The target is a DUF3872 domain-containing protein from Bacteroidota, possibly a single domain of it. The site is a patch of strands and loops, mixing hydrophobic, polar and charged side chains.

Target sequence: MKNLFLGLVVLITLTITGCDKNEMRIYRPEEPVVTGFDFNLTMEVGTSIIAKYGTQDLKFRIVPLGQEPSTTYKVSFIQFMGTGTVQGENGDFLGQNIDYVLNDRTFKLKYTSHSDTDHFFEVTVKDNFGHIKKKIVKFMPENEVAQGK

The binder is an antibody Fv with heavy (HC) and light (LC) variable domains.

Starting design: VH: DVQLQESGPSLVKPSQTLSLTCSVTGDSISDGFWSWIRKFPGNRLEYMGYVYYLDMENYNPSLKSRISITRDTSKNQYYLDLNSVTTEDTATYYCANQRDFYWGQGTLVTVSA VL: DIVLTQSPATLSVTPGNSVSLSCRASQSVLNQFHWYQQKSHESPRLLIKYATQLASGIPSRFSGSGSGTDFTLSINSVETEDFGMYFCQQMGDGHTTFGGGTKLEIK

The two are predicted to dock like this:
Amino acid sequence: MKNLFLGLVVLITLTITGCDKNEMRIYRPEEPVVTGFDFNLTMEVGTSIIAKYGTQDLKFRIVPLGQEPSTTYKVSFIQFMGTGTVQGENGDFLGQNIDYVLNDRTFKLKYTSHSDTDHFFEVTVKDNFGHIKKKIVKFMPENEVAQGK
Amino acid sequence: DVQLQESGPSLVKPSQTLSLTCSVTGDSISDGFWSWIRKFPGNRLEYMGYVYYLDMENYNPSLKSRISITRDTSKNQYYLDLNSVTTEDTATYYCANQRDFYWGQGTLVTVSA
Amino acid sequence: DIVLTQSPATLSVTPGNSVSLSCRASQSVLNQFHWYQQKSHESPRLLIKYATQLASGIPSRFSGSGSGTDFTLSINSVETEDFGMYFCQQMGDGHTTFGGGTKLEIK
Repeated sequence: MKNLFLGLVVLITLTITGCDKNEMRIYRPEEPVVTGFDFNLTMEVGTSIIAKYGTQDLKFRIVPLGQEPSTTYKVSFIQFMGTGTVQGENGDFLGQNIDYVLNDRTFKLKYTSHSDTDHFFEVTVKDNFGHIKKKIVKFMPENEVAQGK
Repeated sequence: DVQLQESGPSLVKPSQTLSLTCSVTGDSISDGFWSWIRKFPGNRLEYMGYVYYLDMENYNPSLKSRISITRDTSKNQYYLDLNSVTTEDTATYYCANQRDFYWGQGTLVTVSA
Repeated sequence: DIVLTQSPATLSVTPGNSVSLSCRASQSVLNQFHWYQQKSHESPRLLIKYATQLASGIPSRFSGSGSGTDFTLSINSVETEDFGMYFCQQMGDGHTTFGGGTKLEIK
């Protein structure tokens, strides 16, 4: 953005002018730009170990850096390793790489293991202003001896 | 957009180490899963392994005694080292991103006595 | 390892007809399952991700169905550009594996 009014030099002559005819001497934005505020994302999980068909709760908190009432948030997940399901608080199963609208700045996801391998997936939260935060989730399988041979 | 390009030798002698480079443009390799996959004569695909966050790696158990996948985030490259190759390692080698399903064009490596 | 068995190995079809390709997993992979097309001298091209989701830029004549162990790729009204190899991939229990492929060829 250039401040053109420093170029009016003059006399000191002002001549004038190319006098700026808009209400904003440098530029003329269409409307106030709402850029929104970035946010921090925290995640809590109980342990890093999960049994096949066991569950873990993932508790998330979105902490905006400022207040913008038009901000909305969506969550998605992508699983890289292992087999499992993710459910929202209402019990609905989430699909892979599909955005779901969040109605609150705190939310829980329930992960259920369906394999005896490492589990490795990513939870992504996006706002409607282009801010994105991600959390990596990793679980290891239980010891096979401990599972009752 | 995102592009992956394999480079390295096309001919390797048995018992040597096969070393390949994947150069990535349009995305950072410091995030996501960066893998090597190979296609044998006869069209059989085999997943070899990946490298991810903090140089974490996972390998196909059939290869784990002789494979290493590493990365250099400053060059935005990741690497395959396969030790003690035999003629059975002759294949087209692909680098791939498993998050967004990008594949390199592939490079044919022949192992010949 | 989870074994993926593709059938048939070869499928001959007249353009305009519809086909289904089968892939069966030796144990459940839920929806950690993808379909690829590969033509001669090309890299694999993603068709269907997570069993049922059409990949970007793929014609709607392609669709995927199934979950768990039994998966199907359907092609409505096969076009001449559809001939080539088709592979399934799973990323579920353990490490990823691929099916042996189905060759789709002109009848």

Numbering runs sequentially along each chain, and residues without an HC or LC label belong to the target. Each variant is compared with the parent sequence, the best design so far. All structures and binding outcomes here are computed predictions, not measurements.

Problem: Could threonine in place of LC Asp93 cost the binder some of its grip on the target?

Solution: No, the predicted grip stays as before. This CDR-L3 aspartate only grazes Thr83 and Thr117, and threonine sits just as lightly against Gly82, Thr83 and Ser115. The charge seems to matter little here. The parent sequence stands.

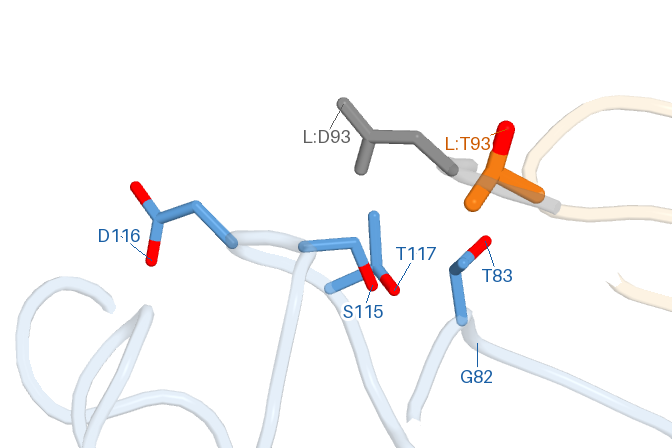
Threonine in place of LC Asp93 near Gly82, Thr83, Ser115 and Thr117, with the old side chain gray, the new one orange and the target's residues blue. Dashes in these pictures mark polar contacts in a single prediction; the text follows the consensus of the predictions, so the two can differ.

Problem: What do methionine in place of HC Arg99 and aspartate in place of LC Tyr50 do to binding?

Solution: They greatly weaken predicted binding. In the parent sequence, the CDR-H3 arginine rests against Ile78 and forms a salt bridge with Glu122, despite lying near the positive Lys134. The CDR-L2 tyrosine leans on Gln96. The variant cannot be placed reliably and is dropped; losing either the charge or the ring could be responsible.

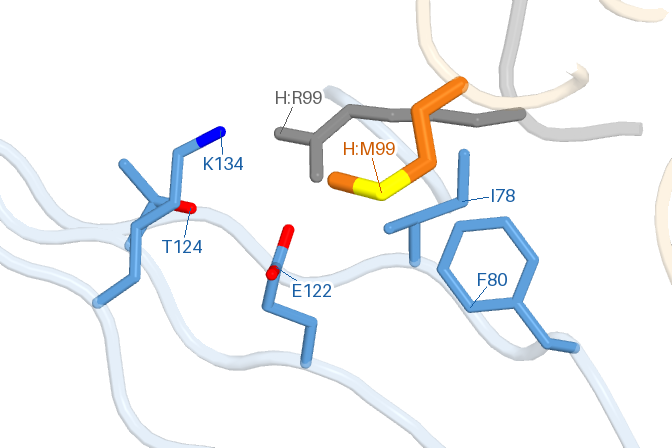
Methionine in place of HC Arg99, with Ile78, Phe80, Glu122 and Lys134.

Problem: What is your verdict on leucine in place of HC Phe33 with asparagine in place of LC Gln32: a help, a hindrance, or neither?

Solution: A help, by prediction. Leucine in CDR-H1 keeps the hydrophobic contact that phenylalanine made with Phe80. In CDR-L1, glutamine lay against Gln79, whereas the shorter asparagine only brushes Gln79 and Gln96. These contacts do not explain the gain. Both substitutions are carried forward.

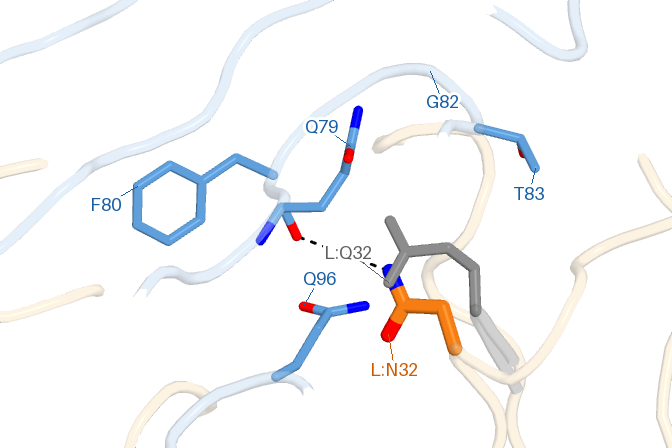
Asparagine in place of LC Gln32, with Gln79, Gly82, Thr83 and Gln96.

Problem: Does the variant with serine in place of HC Tyr50 bind more tightly or more loosely than the parent sequence?

Solution: Neither; it is predicted to bind about as well. The CDR-H2 tyrosine only skims Phe80 and Phe120, so little seems lost when serine makes no lasting contact. Tyrosine stays.

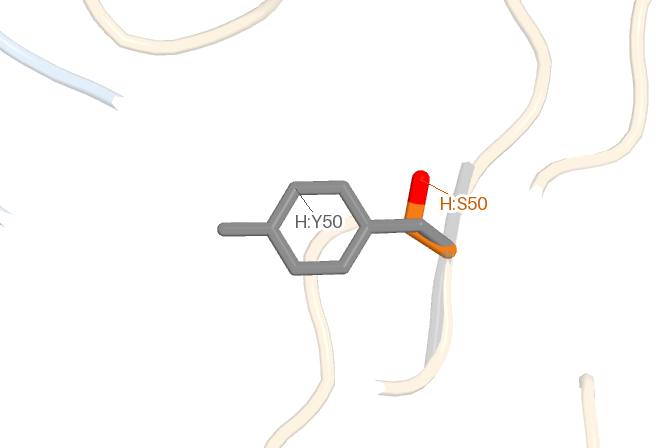
Serine in place of HC Tyr50, with the old binder laid onto the new pose and no target residue close enough to draw.

Problem: Is leucine in place of HC Tyr50 harmful or helpful?

Solution: Neither, the model suggests. Leucine exchanges the ring's light touch on Phe80 and Phe120 for packing against Met81. Elsewhere, HC Leu33 reaches Phe120, LC Tyr50 reaches Ile78, and LC Asn31 hydrogen-bonds to Gln96. Added contacts evidently need not mean a better design, and the parent sequence stands.

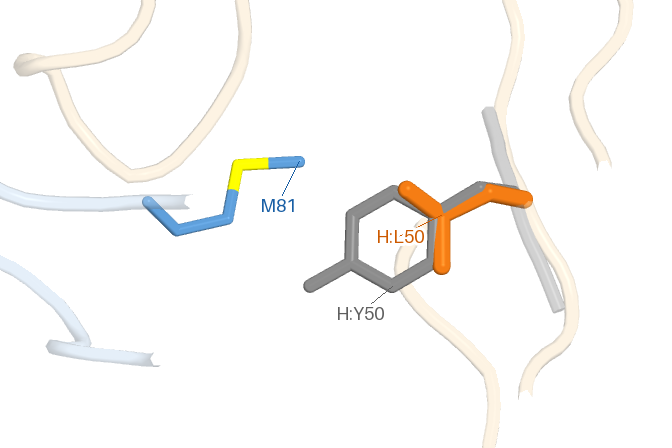
Leucine in place of HC Tyr50 beside Met81, with the old binder laid onto the new pose.

Problem: Is this binder improved by alanine in place of LC Asn31 and tyrosine in place of LC Gly92?

Solution: It appears not; predicted binding worsens sharply. The CDR-L1 asparagine has only a faint contact with Gln96, but the CDR-L3 glycine hydrogen-bonds through its backbone to Gly82 and Thr83. A bulky ring may obstruct that close approach, though the pair leaves the cause open. No dependable pose emerges, and neither substitution is kept.

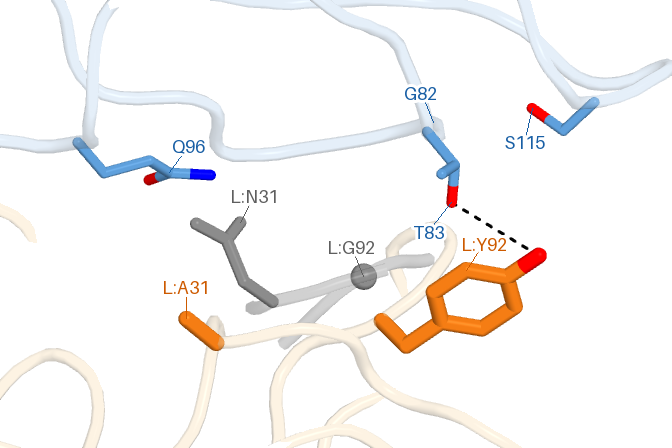
Tyrosine in place of LC Gly92 and alanine in place of LC Asn31, with Gly82, Thr83, Gln96 and Ser115.

Problem: Could lysine in place of LC Asn31 loosen the binder's grip?

Solution: No, the computed grip is much the same. Lysine gives up the faint touch on Gln96 and finds no steady partner, while LC Asn32 gains a hydrogen bond to Gln96 and HC Tyr50 settles against Phe120. Asparagine's contact seems dispensable, but the parent sequence is retained.

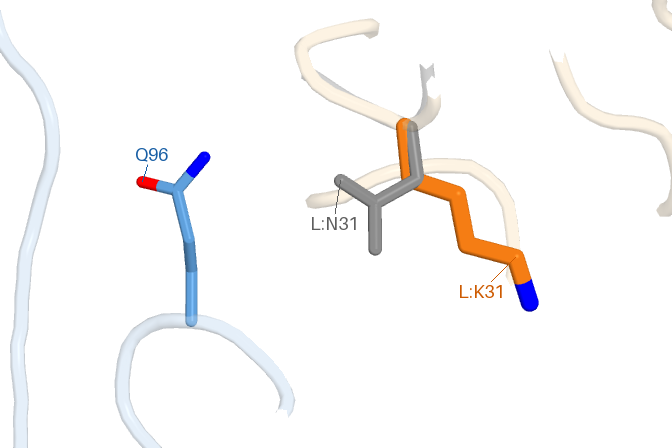
Lysine in place of LC Asn31, with Gln96.

Problem: What do threonine in place of HC Ser30 and aspartate in place of LC Asn31 do to binding?

Solution: They strengthen predicted binding. Neither serine nor threonine at this CDR-H1 position holds a target contact. Aspartate turns the glancing contact with Gln96 into a hydrogen bond, as suits a carboxylate facing an amide. HC Tyr50 also meets Phe120, LC Asn32 meets Gln79, and the backbones of LC Asp93 and Gly82 hydrogen-bond. Aspartate is a plausible contributor, but is not tested alone. Both are carried forward.

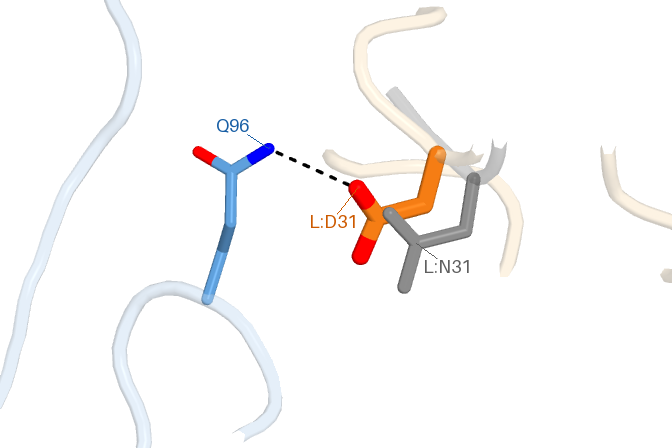
Aspartate in place of LC Asn31, with Gln96.

Problem: Are asparagine in place of HC Asp31 and lysine in place of LC Tyr50 a help, a hindrance, or neither?

Solution: A large hindrance to predicted binding. The CDR-H1 aspartate lies near the like-charged Glu122, so neutralizing it might bring relief, although it pairs with Lys134 in the starting design. The tyrosine spreads across Ile78, Gln96 and Asn97, a surface that slender lysine may cover poorly. The model finds no trustworthy placement, and the variant is discarded.

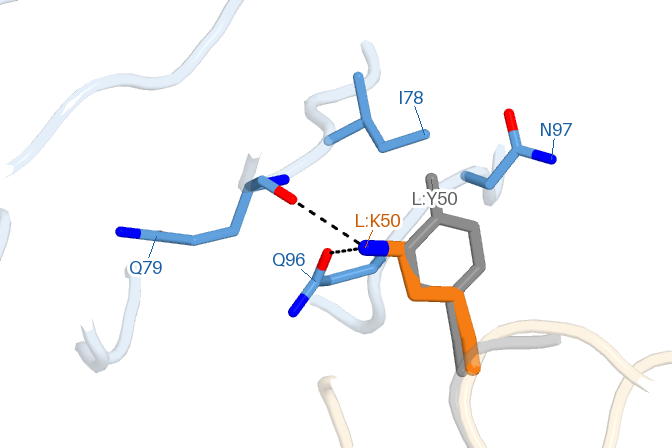
Lysine in place of LC Tyr50, with Ile78, Gln96 and Asn97.

Problem: With glutamate in place of HC Arg99 and valine in place of LC Gln53, does the variant bind more tightly or more loosely?

Solution: Far more loosely, by prediction. Arginine rests on Phe80 and pairs with Glu122, which glutamate would probably repel, even with Lys134 nearby. Valine's side chain cannot reproduce the CDR-L2 glutamine's hydrogen bond to the Gln96 backbone. With no reliable pose, both explanations remain inferences. The parent sequence stands.

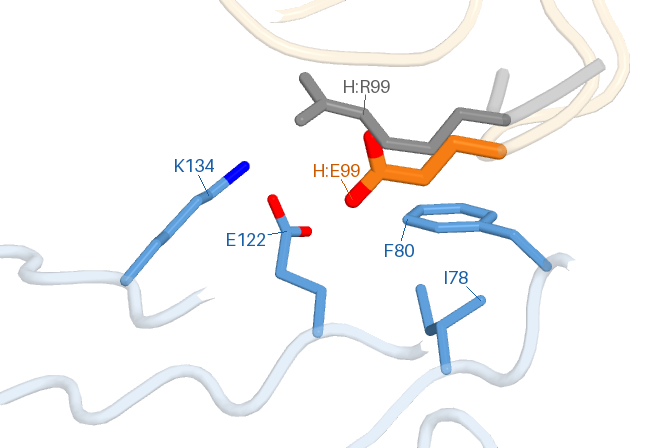
Glutamate in place of HC Arg99, with Ile78, Phe80, Glu122 and Lys134.

Problem: Is histidine in place of LC Met91 harmful or helpful?

Solution: Helpful, according to the prediction. Methionine in CDR-L3 lies against Phe80, whereas histidine hydrogen-bonds to the backbone of Gln79, and LC Asn32 gains a hydrogen bond to Thr83. A polar ring able to reach the strand's backbone seems more useful here than hydrophobic packing. This single substitution is carried forward.

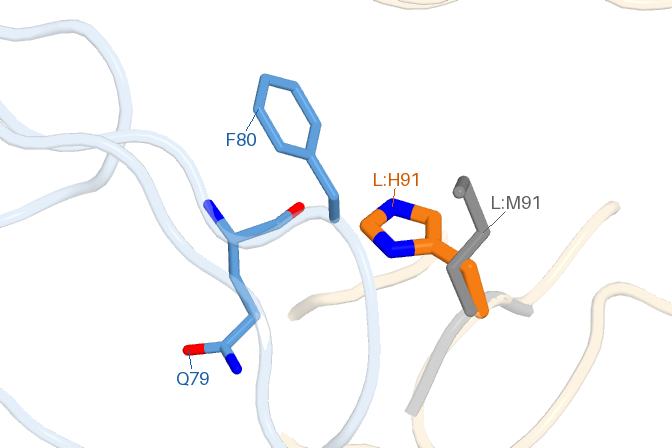
Histidine in place of LC Met91, with Gln79 and Phe80.

Problem: Is this binder improved by glutamine in place of HC Arg99 and serine in place of LC His91?

Solution: It appears not; modelled binding is far weaker. Glutamine packs against Ile78 and Phe80 but reduces the Glu122 salt bridge to a hydrogen bond. Serine loses the Gln79 bond and merely grazes Phe80. LC Asn32 loses its bonds to Gly82 and Thr83, and LC Gly92 shifts its backbone pairing from Thr83 to Gly82. Either substitution may contribute, and both are dropped.

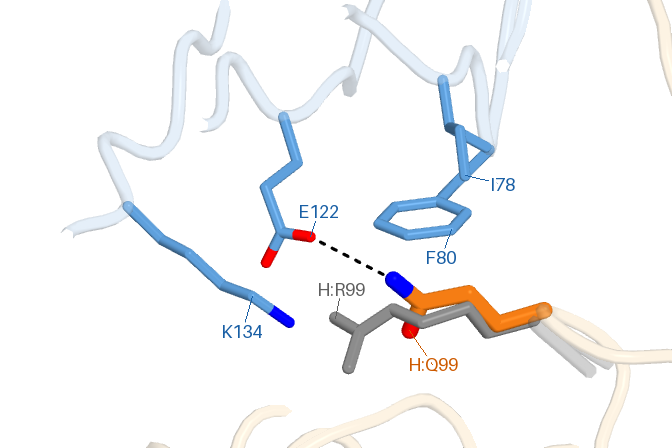
Glutamine in place of HC Arg99, with Ile78, Phe80, Glu122 and Lys134.

Problem: Could threonine in place of HC Tyr52 and arginine in place of LC Tyr50 cost the binder some grip?

Solution: Yes, the predicted grip loosens greatly. The CDR-H2 tyrosine covers Phe120 and Ile136 and hydrogen-bonds to Glu122; the short threonine keeps only Phe120. Arginine preserves the LC tyrosine's packing on Gln96 and Asn97, so the visible losses are on the HC side, though the added charge may also matter. Both tyrosines stay.

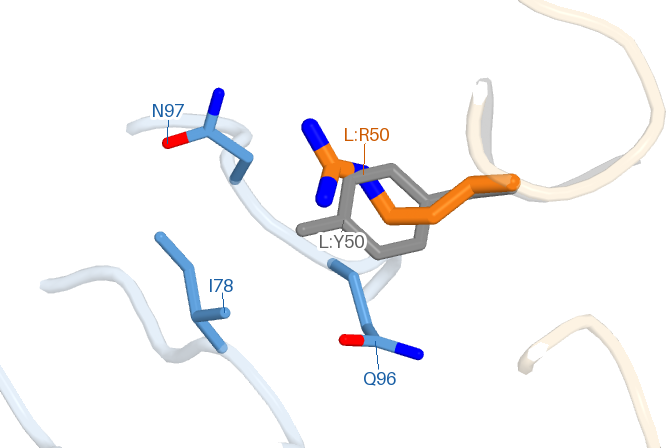
Arginine in place of LC Tyr50, with Ile78, Gln96 and Asn97.

Problem: What do asparagine in place of HC Tyr50 and leucine in place of LC His91 do to binding?

Solution: They weaken predicted binding. Asparagine loses tyrosine's contact with Phe120. Leucine cannot make histidine's bond to Gln79 and only brushes Phe80, Met81 and Gly82. HC Tyr52 trades Glu122 and Ile136 for Met81, and LC Asn32 releases Thr83. Earlier tolerance at HC position 50 casts suspicion on leucine, without proving the case. The parent sequence stands.

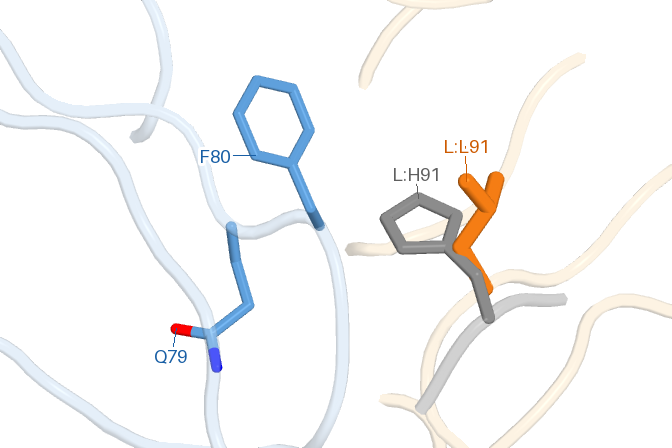
Leucine in place of LC His91, with Gln79 and Phe80.

Problem: What is your verdict on isoleucine in place of HC Met56 with serine in place of LC Gly94?

Solution: A help to predicted binding. Methionine in CDR-H2 lies against Phe120, Ile136 and Lys138, while isoleucine only skims the latter two. Serine in CDR-L3 grazes Met81 and Thr117, as glycine does, and LC Asn32 stops packing against Gln79. The contacts leave the gain unexplained. Both substitutions are kept.

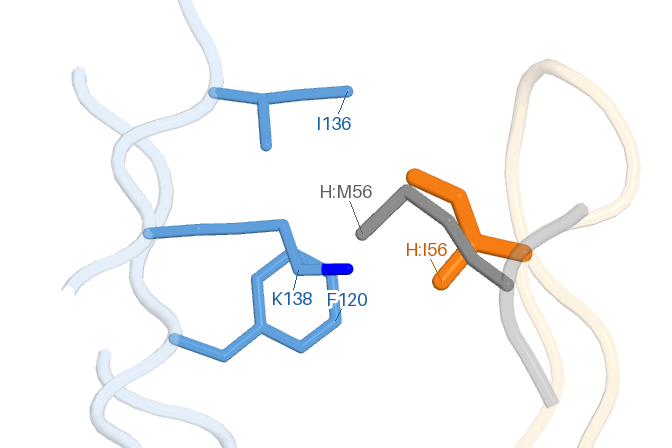
Isoleucine in place of HC Met56, with Phe120, Ile136 and Lys138.

This variant is the best overall, with a confidently modelled interface and far better predicted binding than the start. It carries HC Thr30, Leu33 and Ile56, and LC Asp31, Asn32, His91 and Ser94.

Final design: VH: DVQLQESGPSLVKPSQTLSLTCSVTGDSITDGLWSWIRKFPGNRLEYMGYVYYLDIENYNPSLKSRISITRDTSKNQYYLDLNSVTTEDTATYYCANQRDFYWGQGTLVTVSA VL: DIVLTQSPATLSVTPGNSVSLSCRASQSVLDNFHWYQQKSHESPRLLIKYATQLASGIPSRFSGSGSGTDFTLSINSVETEDFGMYFCQQHGDSHTTFGGGTKLEIK

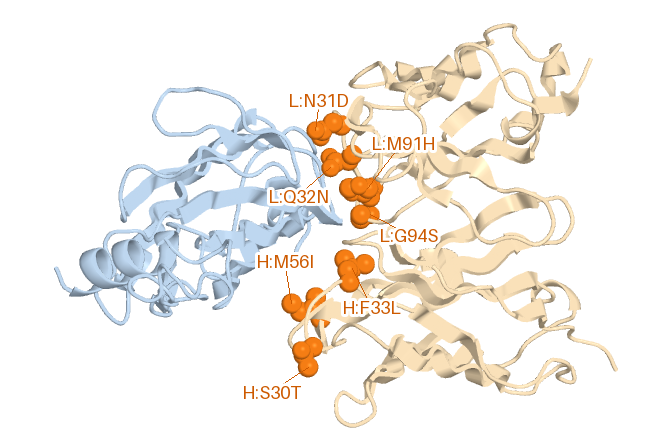
The whole final complex, with the target pale blue, the binder pale orange and side chains that differ from the start as orange spheres.

The predictions favor hydrophobic cover for Phe80, Phe120 and Ile136, supplied by HC Leu33, Tyr52 and Tyr53, while HC position 50 tolerates serine or leucine. Beside this patch they favor complementary charges: HC Arg99 for Glu122 and HC Asp31 for Lys134.

From the LC they favor hydrogen bonding: LC His91 to the Gln79 backbone, LC Asn32 and the backbone of LC Gly92 and Asp93 to the Gly82–Thr83 loop, and LC Asp31, Asn32 and Gln53 to Gln96. LC Leu30 packs against that same loop, and the ring of LC Tyr50 rests on Gln96.

They caution against removing the positive charge of HC Arg99, putting a charge in place of LC Tyr50, shortening HC Tyr52, enlarging LC Gly92, or giving up the hydrogen bonds of LC His91 and Gln53. Each warning comes from paired substitutions, so the cost of any one alone remains uncertain.